Side-chain replacements in a minibinder against RuvC

The target is the Holliday junction resolvase RuvC from Bacteroidota.

Target sequence: MNTSNTSDRLLLSVDAGIRTGLALFNNQGQLVWYRSHNMGSISGLRRAVYPLLKSIDGLEYLIIEGGGPVAETWIHAAGKLGITTIRTDAGEWRRDLLYNRQQRSGTKAKQTAVKMAMQFIKSSDAPGMNIPTHDAAEAILTGLWGCFKAGWIVRLPDLNK

Starting binder sequence: DEERRELADALAILRIEMGPGAGGVYNPNDDAARERLARELAEAMSLEELEAEYDRIMEEIDQ

Predicted structure:
């Protein structure tokens, strides 16, 4: 049996908002899929979050950036399902992913999030992957960071080439 | 009304994400498909019907 079978432990990252970025990773740090959803409203989001999380078999980690009622909705649902939540902010995960090159040039990583996510998508050799929207790109990068924090990968790849 | 539209929005997302589309392919036009499905559901179903459909989905998930 191939060691990459589908019974792997899973991690979901959320770029929280009414327009929601999602990225799912396995315990080898491989990107399984990513999405961008317009949830319509906070009320609609509240109705969708629990069943979405429940439908992902093997989900162990929820990585979420920020706070407020949208983020709390995801955190509450994850808690009911026994999913471990790791909260972060943009400064934290960007410091881990970005090299001194960006600091020296004065260029901010926010301007290159889609470019960095595309570099990762291409390196994972995933067929049919499209250029992510900004919210999906943020979820991909935050999810990769989450895999590192969970100990699923030993170091972050160099996405600044 | 607003309650029907909100529930239709949730149902549209659930139908898309709980079906075969969970297979890992990103589709950049999913927002348009979701909005269209939500509009169709809200136009076709009363609030009571939408609530019943949501309840059926929740029951299936909790099995």
């Amino acid at each position: 049996m191939n060691t990459s079978n589908t019974s792997d432990r899973l991690l979901l990252s959320v770029d929280a908002g009414i327009r929601t970025g999602l990225a799912l990773f396995n315990n080898q740090g491989q990107l399984v899929w990513y999405r961008s959803h317009n949830m319509g409203s906070i009320s609609g989001l509240r109705r969708a979050v629990y069943p979405l999380l429940k439908s992902i078999d093997g989900l162990e980690y929820l990585i979420i950036e920020g706070g407020g009622p949208v983020a709390e909705t995801w955190i509450h649902a994850a808690g009911k399902l026994g999913i471990t939540t790791i909260r972060t902010d943009a400064g934290e995960w960007r410091r881990d992913l970005l090299y001194n090159r960006q600091q020296r040039s004065g260029t901010k990583a926010k301007q290159t999030a889609v470019k960095m996510a595309m570099q990762f998508i291409k390196s994972s050799d995933a067929p049919g992957m499209n250029i992510p929207t900004h919210d999906a790109a943020e979820a991909i990068l935050t999810g990769l960071w989450g895999c590192f924090k969970a100990g699923w990968i030993v170091r972050l790849p160099d996405l600044n080439k | 009304d607003e309650e029907r539209r909100e529930l239709a929005d949730a149902l549209a997302i659930l139908r898309i994400e709980m079906g075969p589309g969970a297979g890992g392919v990103y589709n950049p036009n999913d927002d348009a498909a979701r909005e269209r499905l939500a509009r169709e559901l809200a136009e076709a179903m009363s609030l009571e019907e939408l609530e019943a459909e949501y309840d059926r989905i929740m029951e299936e998930i909790d099995q």

All structures, and all verdicts on whether a replacement strengthens, weakens or maintains binding, are computed rather than measured.

Trial 1. The starting binder is the first parent sequence. Glu60Ala shortens a side chain in its third helix that has no lasting target contact. The ranking is essentially unchanged. Ala60 is equally uninvolved, which probably explains the tolerance, although binder Leu14 loses its contact with target Leu52. The parent sequence is kept.

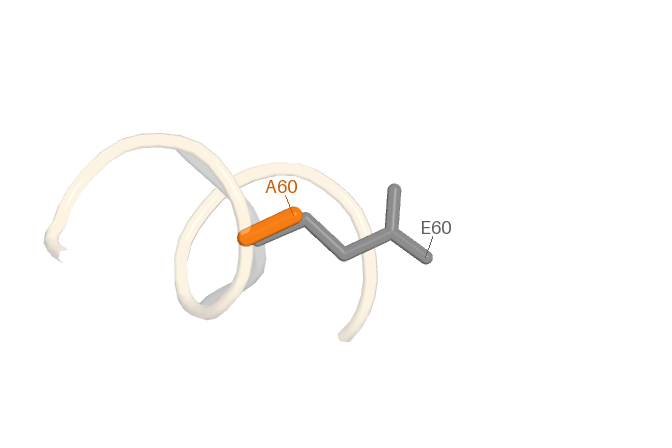
Glu60Ala, with the old side chain gray and the new one orange; target residues, blue in close-ups, are too distant to appear here. The close-ups each come from a single predicted structure, whose polar contacts are dashed; the description keeps to bonds found in a majority of the models.

Trial 2. Glu6Asp/Ala10Trp alters the first helix, where Glu6 hydrogen-bonds to target Ser43 and Ala10 rests against target Arg47 and Ala48. The pair ranks far worse, and no reliable binding arrangement emerges. Tryptophan may be too large for the space alanine occupies, but the two replacements cannot be judged separately.

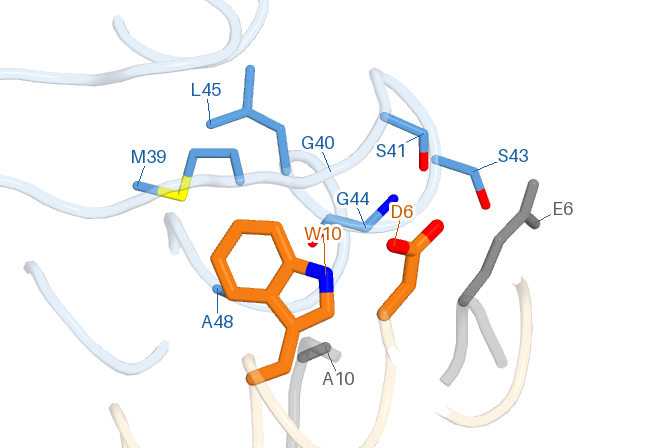
Glu6Asp/Ala10Trp near target Met39, Ser41, Ser43, Gly44 and Ala48.

Trial 3. Leu7Lys puts a positive charge in the first helix, where leucine lies against target Arg47. The calculation disfavors it and cannot place the binder with confidence. Lysine plausibly trades nonpolar packing for repulsion from the arginine.

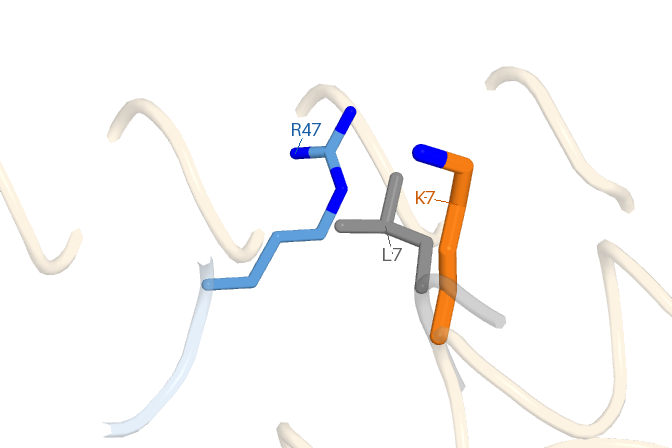
Leu7Lys beside target Arg47.

Trial 4. Glu6Gln/Leu7Tyr neutralizes the hydrogen-bond partner of target Ser43 and exchanges the leucine beside target Arg47 for an aromatic residue. This variant ranks worse, and its position on the target is uncertain. Tyrosine, like lysine, may fit less well than leucine, though losing the charge of Glu6 could also matter.

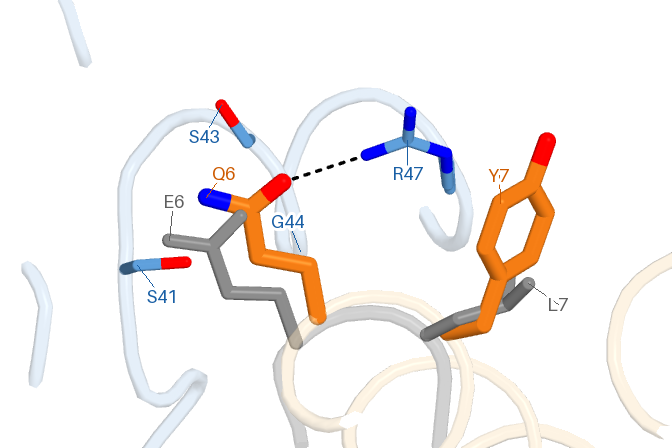
Glu6Gln/Leu7Tyr with target Ser41, Ser43, Gly44 and Arg47.

Trial 5. Leu14Val/Tyr54Arg involves two helices. Leu14, in the first, contacts target Pro51 and Leu52; Tyr54, in the third, leans on target Arg47 and hydrogen-bonds to its backbone. The pair is predicted to destabilize the complex greatly. Without a dependable model, shorter hydrophobic reach and a positive charge near target Arg47 are only possible explanations.

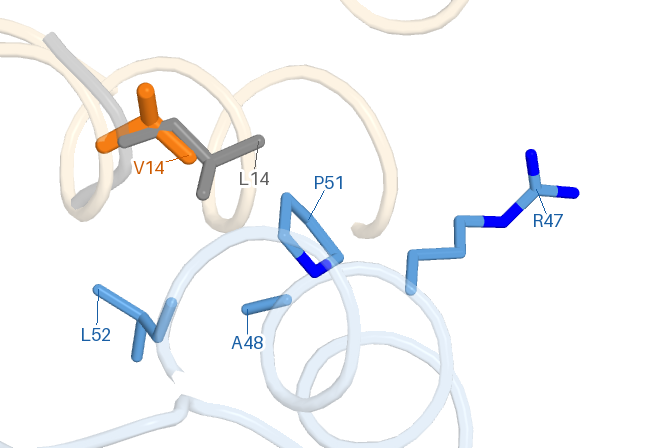
Leu14Val, overlaid on the earlier design's pose, with target Arg47, Ala48, Pro51 and Leu52.

Trial 6. Leu14Val alone shortens the side chain facing target Pro51 and Leu52. It ranks worse and yields no trustworthy pose. Valine reaches less far and suits helices less well than leucine, and either could be responsible. The larger drop in trial 5 suggests that Tyr54Arg carries its own cost.

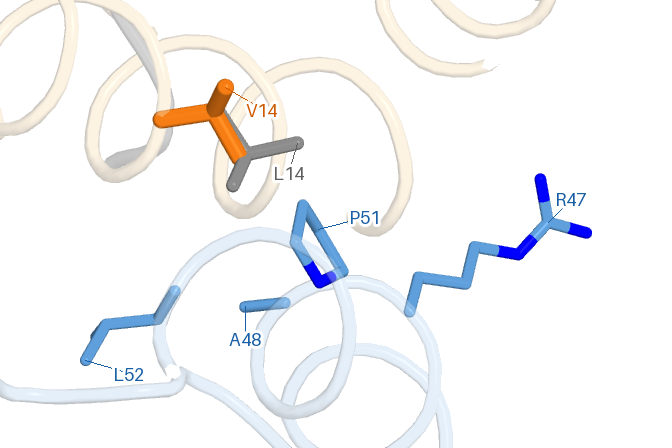
Leu14Val facing target Arg47, Ala48, Pro51 and Leu52.

Trial 7. Leu14Val/Asp31Ala combines that shortening with a second-helix replacement. Asp31 forms a salt bridge with target Arg19 and a hydrogen bond to the backbone of target Asn38. The combination is disfavored by the calculation, and its contacts are unresolved. Since Leu14Val alone fares similarly, the contribution of Asp31 remains unclear.

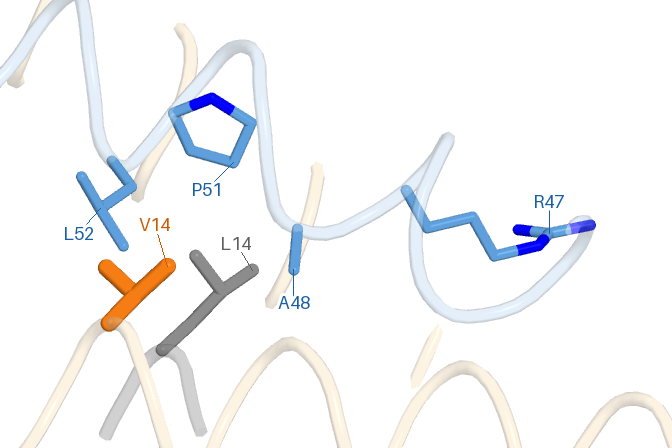
Leu14Val in the double variant, with target Arg47, Ala48, Pro51 and Leu52.

Trial 8. Asp30Val replaces a second-helix acid that has no consistent target partner. The modelled interface improves greatly. Val30 settles against target His37 and the binder shifts: its Glu6 gains packing and a salt bridge with target Arg47, and its Asp9 hydrogen-bonds to target Ser41. The benefit probably combines the new nonpolar contact with these more distant gains. This variant becomes the parent sequence.

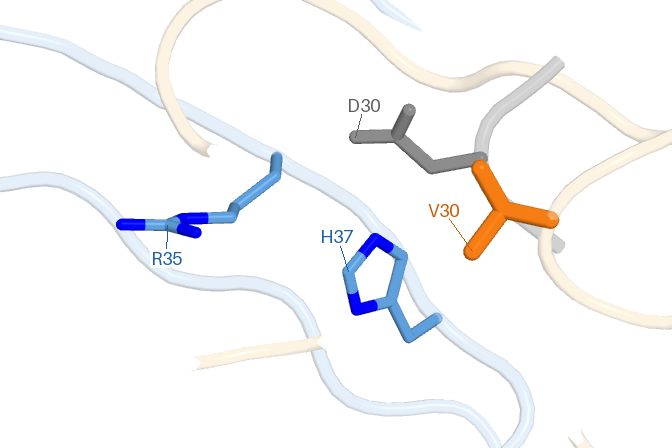
Asp30Val with target Arg35 and His37.

Trial 9. Val30Gln/Asp31His changes the valine touching target His37 and the aspartate engaging target Arg19 and Asn38. The modelled interface deteriorates. Gln30 finds no stable partner, while His31 meets target Arg35 and hydrogen-bonds to the backbone of target Ser36. These contacts apparently fail to compensate for the lost packing and salt bridge.

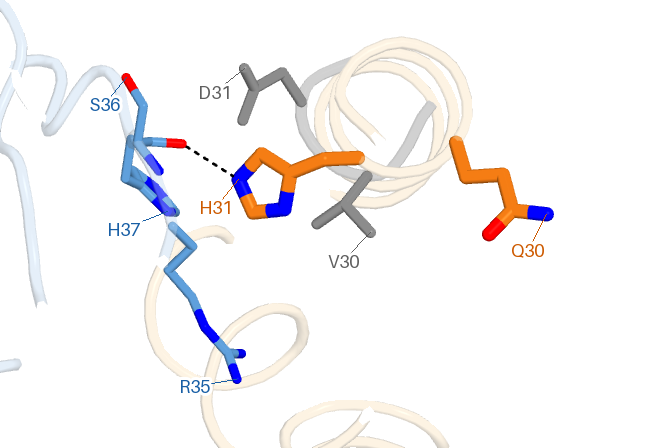
Val30Gln/Asp31His with target Arg35, Ser36 and His37, the old binder overlaid on the new pose.

Trial 10. Glu17Trp/Tyr26Ser modifies the first helix and the following loop. Glu17 forms a salt bridge with target Arg35, hydrogen-bonds to target His37 and touches target Met39 and Leu52; Tyr26 contacts target Ser36 and Thr133. The pair ranks better and is carried forward. Trp17 nestles among target Leu22, Trp33, Arg35, Leu52 and Ile56 and hydrogen-bonds to target Ser55. Ser26 hydrogen-bonds to target Arg19, and binder Gly24 gains a backbone hydrogen bond with target Tyr34. Either the hydrophobic packing or the loop's new bonds could explain the gain.

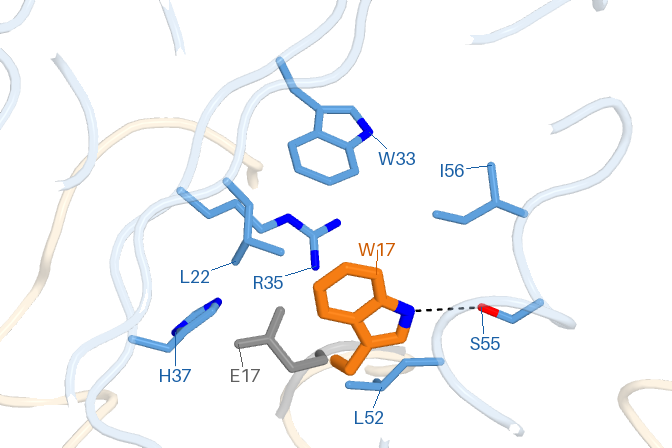
Glu17Trp among target Leu22, Trp33, Arg35, His37, Leu52, Ser55 and Ile56.

Trial 11. Trp17Met/Gly23Pro removes the ring from that largely hydrophobic patch and stiffens the loop at a glycine that only grazes target Tyr34. Together they are predicted to destabilize the complex. Met17 retains much of the packing but not the bond to target Ser55, and Pro23 meets target Trp33. The binder shifts and its loop loses the hydrogen bonds from Gly24 to target Tyr34 and from Ser26 to target Arg19, which may contribute.

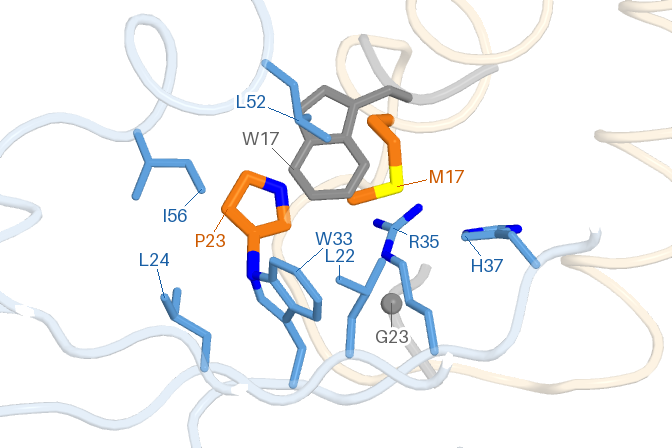
Trp17Met/Gly23Pro near target Leu22, Trp33, Arg35, His37 and Leu52.

Trial 12. Ala10Thr enlarges a first-helix residue seated against target Gly44, Arg47 and Ala48. The modelled interface deteriorates sharply. Thr10 still touches the latter two, but the binder moves, and its Glu6, Asp9 and Ile13 lose contacts with target Ser43, Ser41 and Ala48, respectively. The helices seem to approach too closely here for a branched side chain.

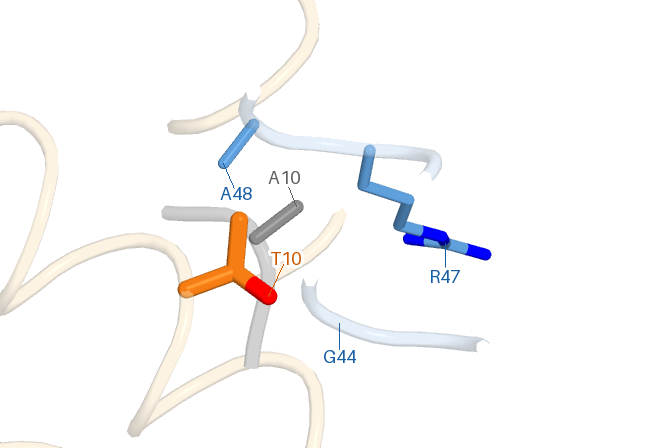
Ala10Thr against target Gly44, Arg47 and Ala48.

Trial 13. Asp9Ser/Ser26Tyr replaces the hydrogen-bond partners of target Ser41 and Arg19, respectively. The calculation shows no clear preference, so the parent sequence stands. Ser9 scarcely reaches the target, whereas Tyr26 lies against target Arg35 and His37. New packing may offset the lost hydrogen bonds, or neither position may matter much.

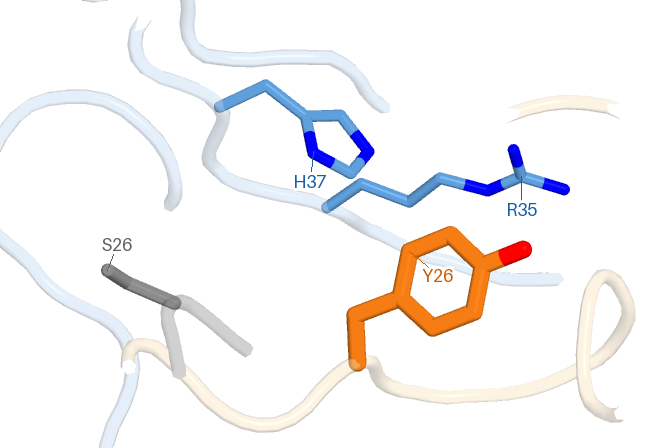
Ser26Tyr with target Arg35 and His37, the old binder overlaid on the new pose.

Trial 14. Ile13Trp/Val30Gln changes a first-helix isoleucine contacting target Met39, Gly44 and Ala48, and a valine that now only brushes target His37. The variant ranks worse. Trp13 reaches target His37, Met39, Leu45 and Ala48, and Gln30 also touches that histidine. However, binder Ala10 and Leu14 lose contacts with target Gly44 and Ala48, respectively, so the bulky ring may disturb its neighbors' fit.

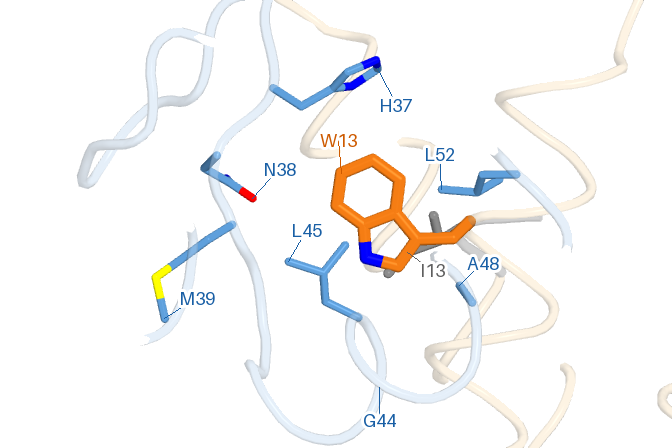
Ile13Trp among target His37, Met39, Gly44, Leu45 and Ala48.

Trial 15. Asp9Ile/Ala10Gln replaces the aspartate bonded to target Ser41 and the alanine facing target Gly44, Arg47 and Ala48. The calculation strongly disfavors the pair and finds no convincing placement. Crowding at binder position 10 would agree with the threonine and tryptophan results, although Ile9 may share responsibility.

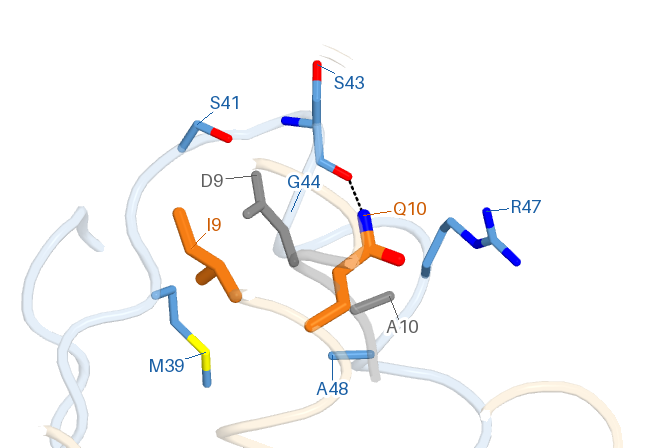
Asp9Ile/Ala10Gln near target Ser41, Gly44, Arg47 and Ala48.

Trial 16. Glu6Asn/Arg34Tyr alters the glutamate touching target Ser43 and a second-helix arginine that lies along target Asn38 and Met39, hydrogen-bonding to the former's backbone. The result ranks far worse. Asn6 keeps its contact and adds a hydrogen bond to target Ser41, but binder Tyr34 hardly meets the target, and the pose changes. Losing the arginine's hold on the backbone is a plausible cause, though it is not tested alone.

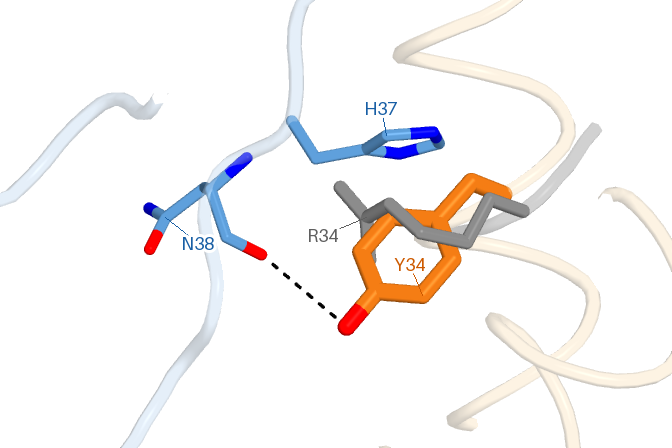
Arg34Tyr with target His37 and Asn38, the old binder overlaid on the new pose.

Trial 17. Trp17Glu/Asp62Ser restores glutamate where tryptophan covers the patch around target Trp33 and Leu52, and removes a third-helix salt bridge to target Lys54. The pair is predicted to stabilize the complex and enters the parent sequence. Glu17 recovers its salt bridge with target Arg35 and hydrogen bond to target His37, while Ser62 only skims the lysine. Binder Glu6 again pairs with target Arg47, and binder Met18 contacts target Ser55. The restored polar contacts may help, but the local contacts do not explain any benefit from Ser62.

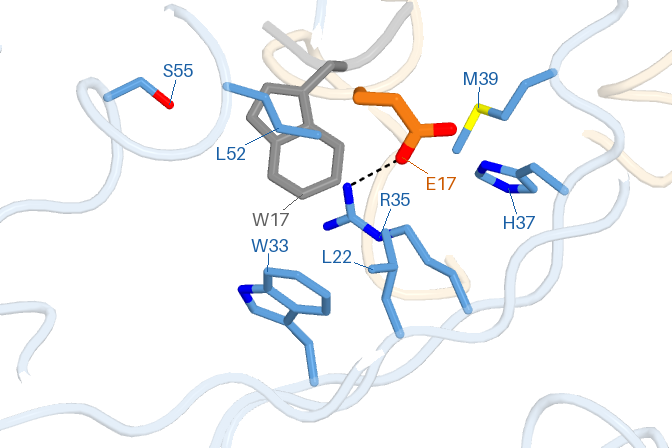
Trp17Glu among target Trp33, Arg35, His37, Met39, Leu52 and Ser55.

Trial 18. Gly24Glu adds an acidic side chain at a loop position in marginal contact with target Tyr34. The ranking holds about level, and the replacement is not retained. Glu24 only brushes target Tyr34 and Arg35, probably too lightly to matter.

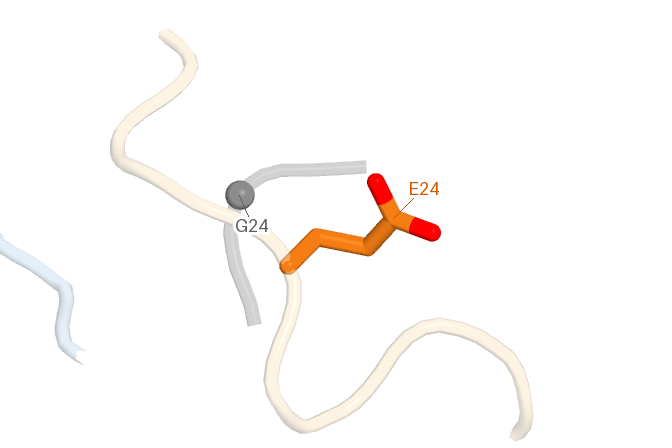
Gly24Glu, with no target residue near enough to be drawn.

The best design overall is the variant from trial 17. It carries Tyr26Ser/Asp30Val/Asp62Ser relative to the start, ranks far better than the start and has a confidently predicted interface.

Final binder sequence: DEERRELADALAILRIEMGPGAGGVSNPNVDAARERLARELAEAMSLEELEAEYDRIMEEISQ

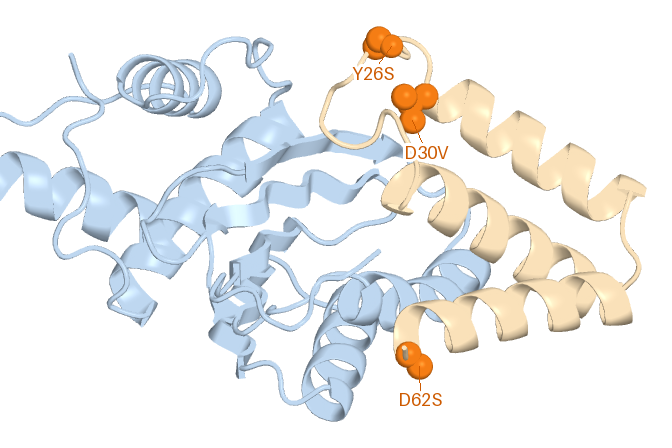
The final complex, with the target pale blue, the binder pale orange and side chains that differ from the start as orange spheres.

The predictions favor a binder whose first helix fits closely against the target surface from Met39 to Leu52. That means a very small residue, alanine, at binder position 10, surrounded by aliphatic Leu7, Ile13 and Leu14. Binder Tyr54, Met58 and Ile61 extend the packing over target Arg47, Tyr50, Pro51 and Lys54, although the methionine and isoleucine are never varied. Valine at binder position 30, beside target His37, is the only replacement shown to help on its own.

Around this core, the favored design matches charges: binder Glu6, Glu17 and Asp31 pair with target Arg47, Arg35 and Arg19, respectively, while binder Asp31 and Arg34 hydrogen-bond to the backbone of target Asn38. Binder position 17 also accommodates tryptophan, and positions 24, 26 and 60 appear tolerant. The calculations argue against enlarging binder Ala10, shortening Leu14 or placing positive charges beside target Arg47. Less conclusively, because the evidence comes from paired replacements, they also disfavor a bulky ring at binder position 13 and the loss of binder Arg34.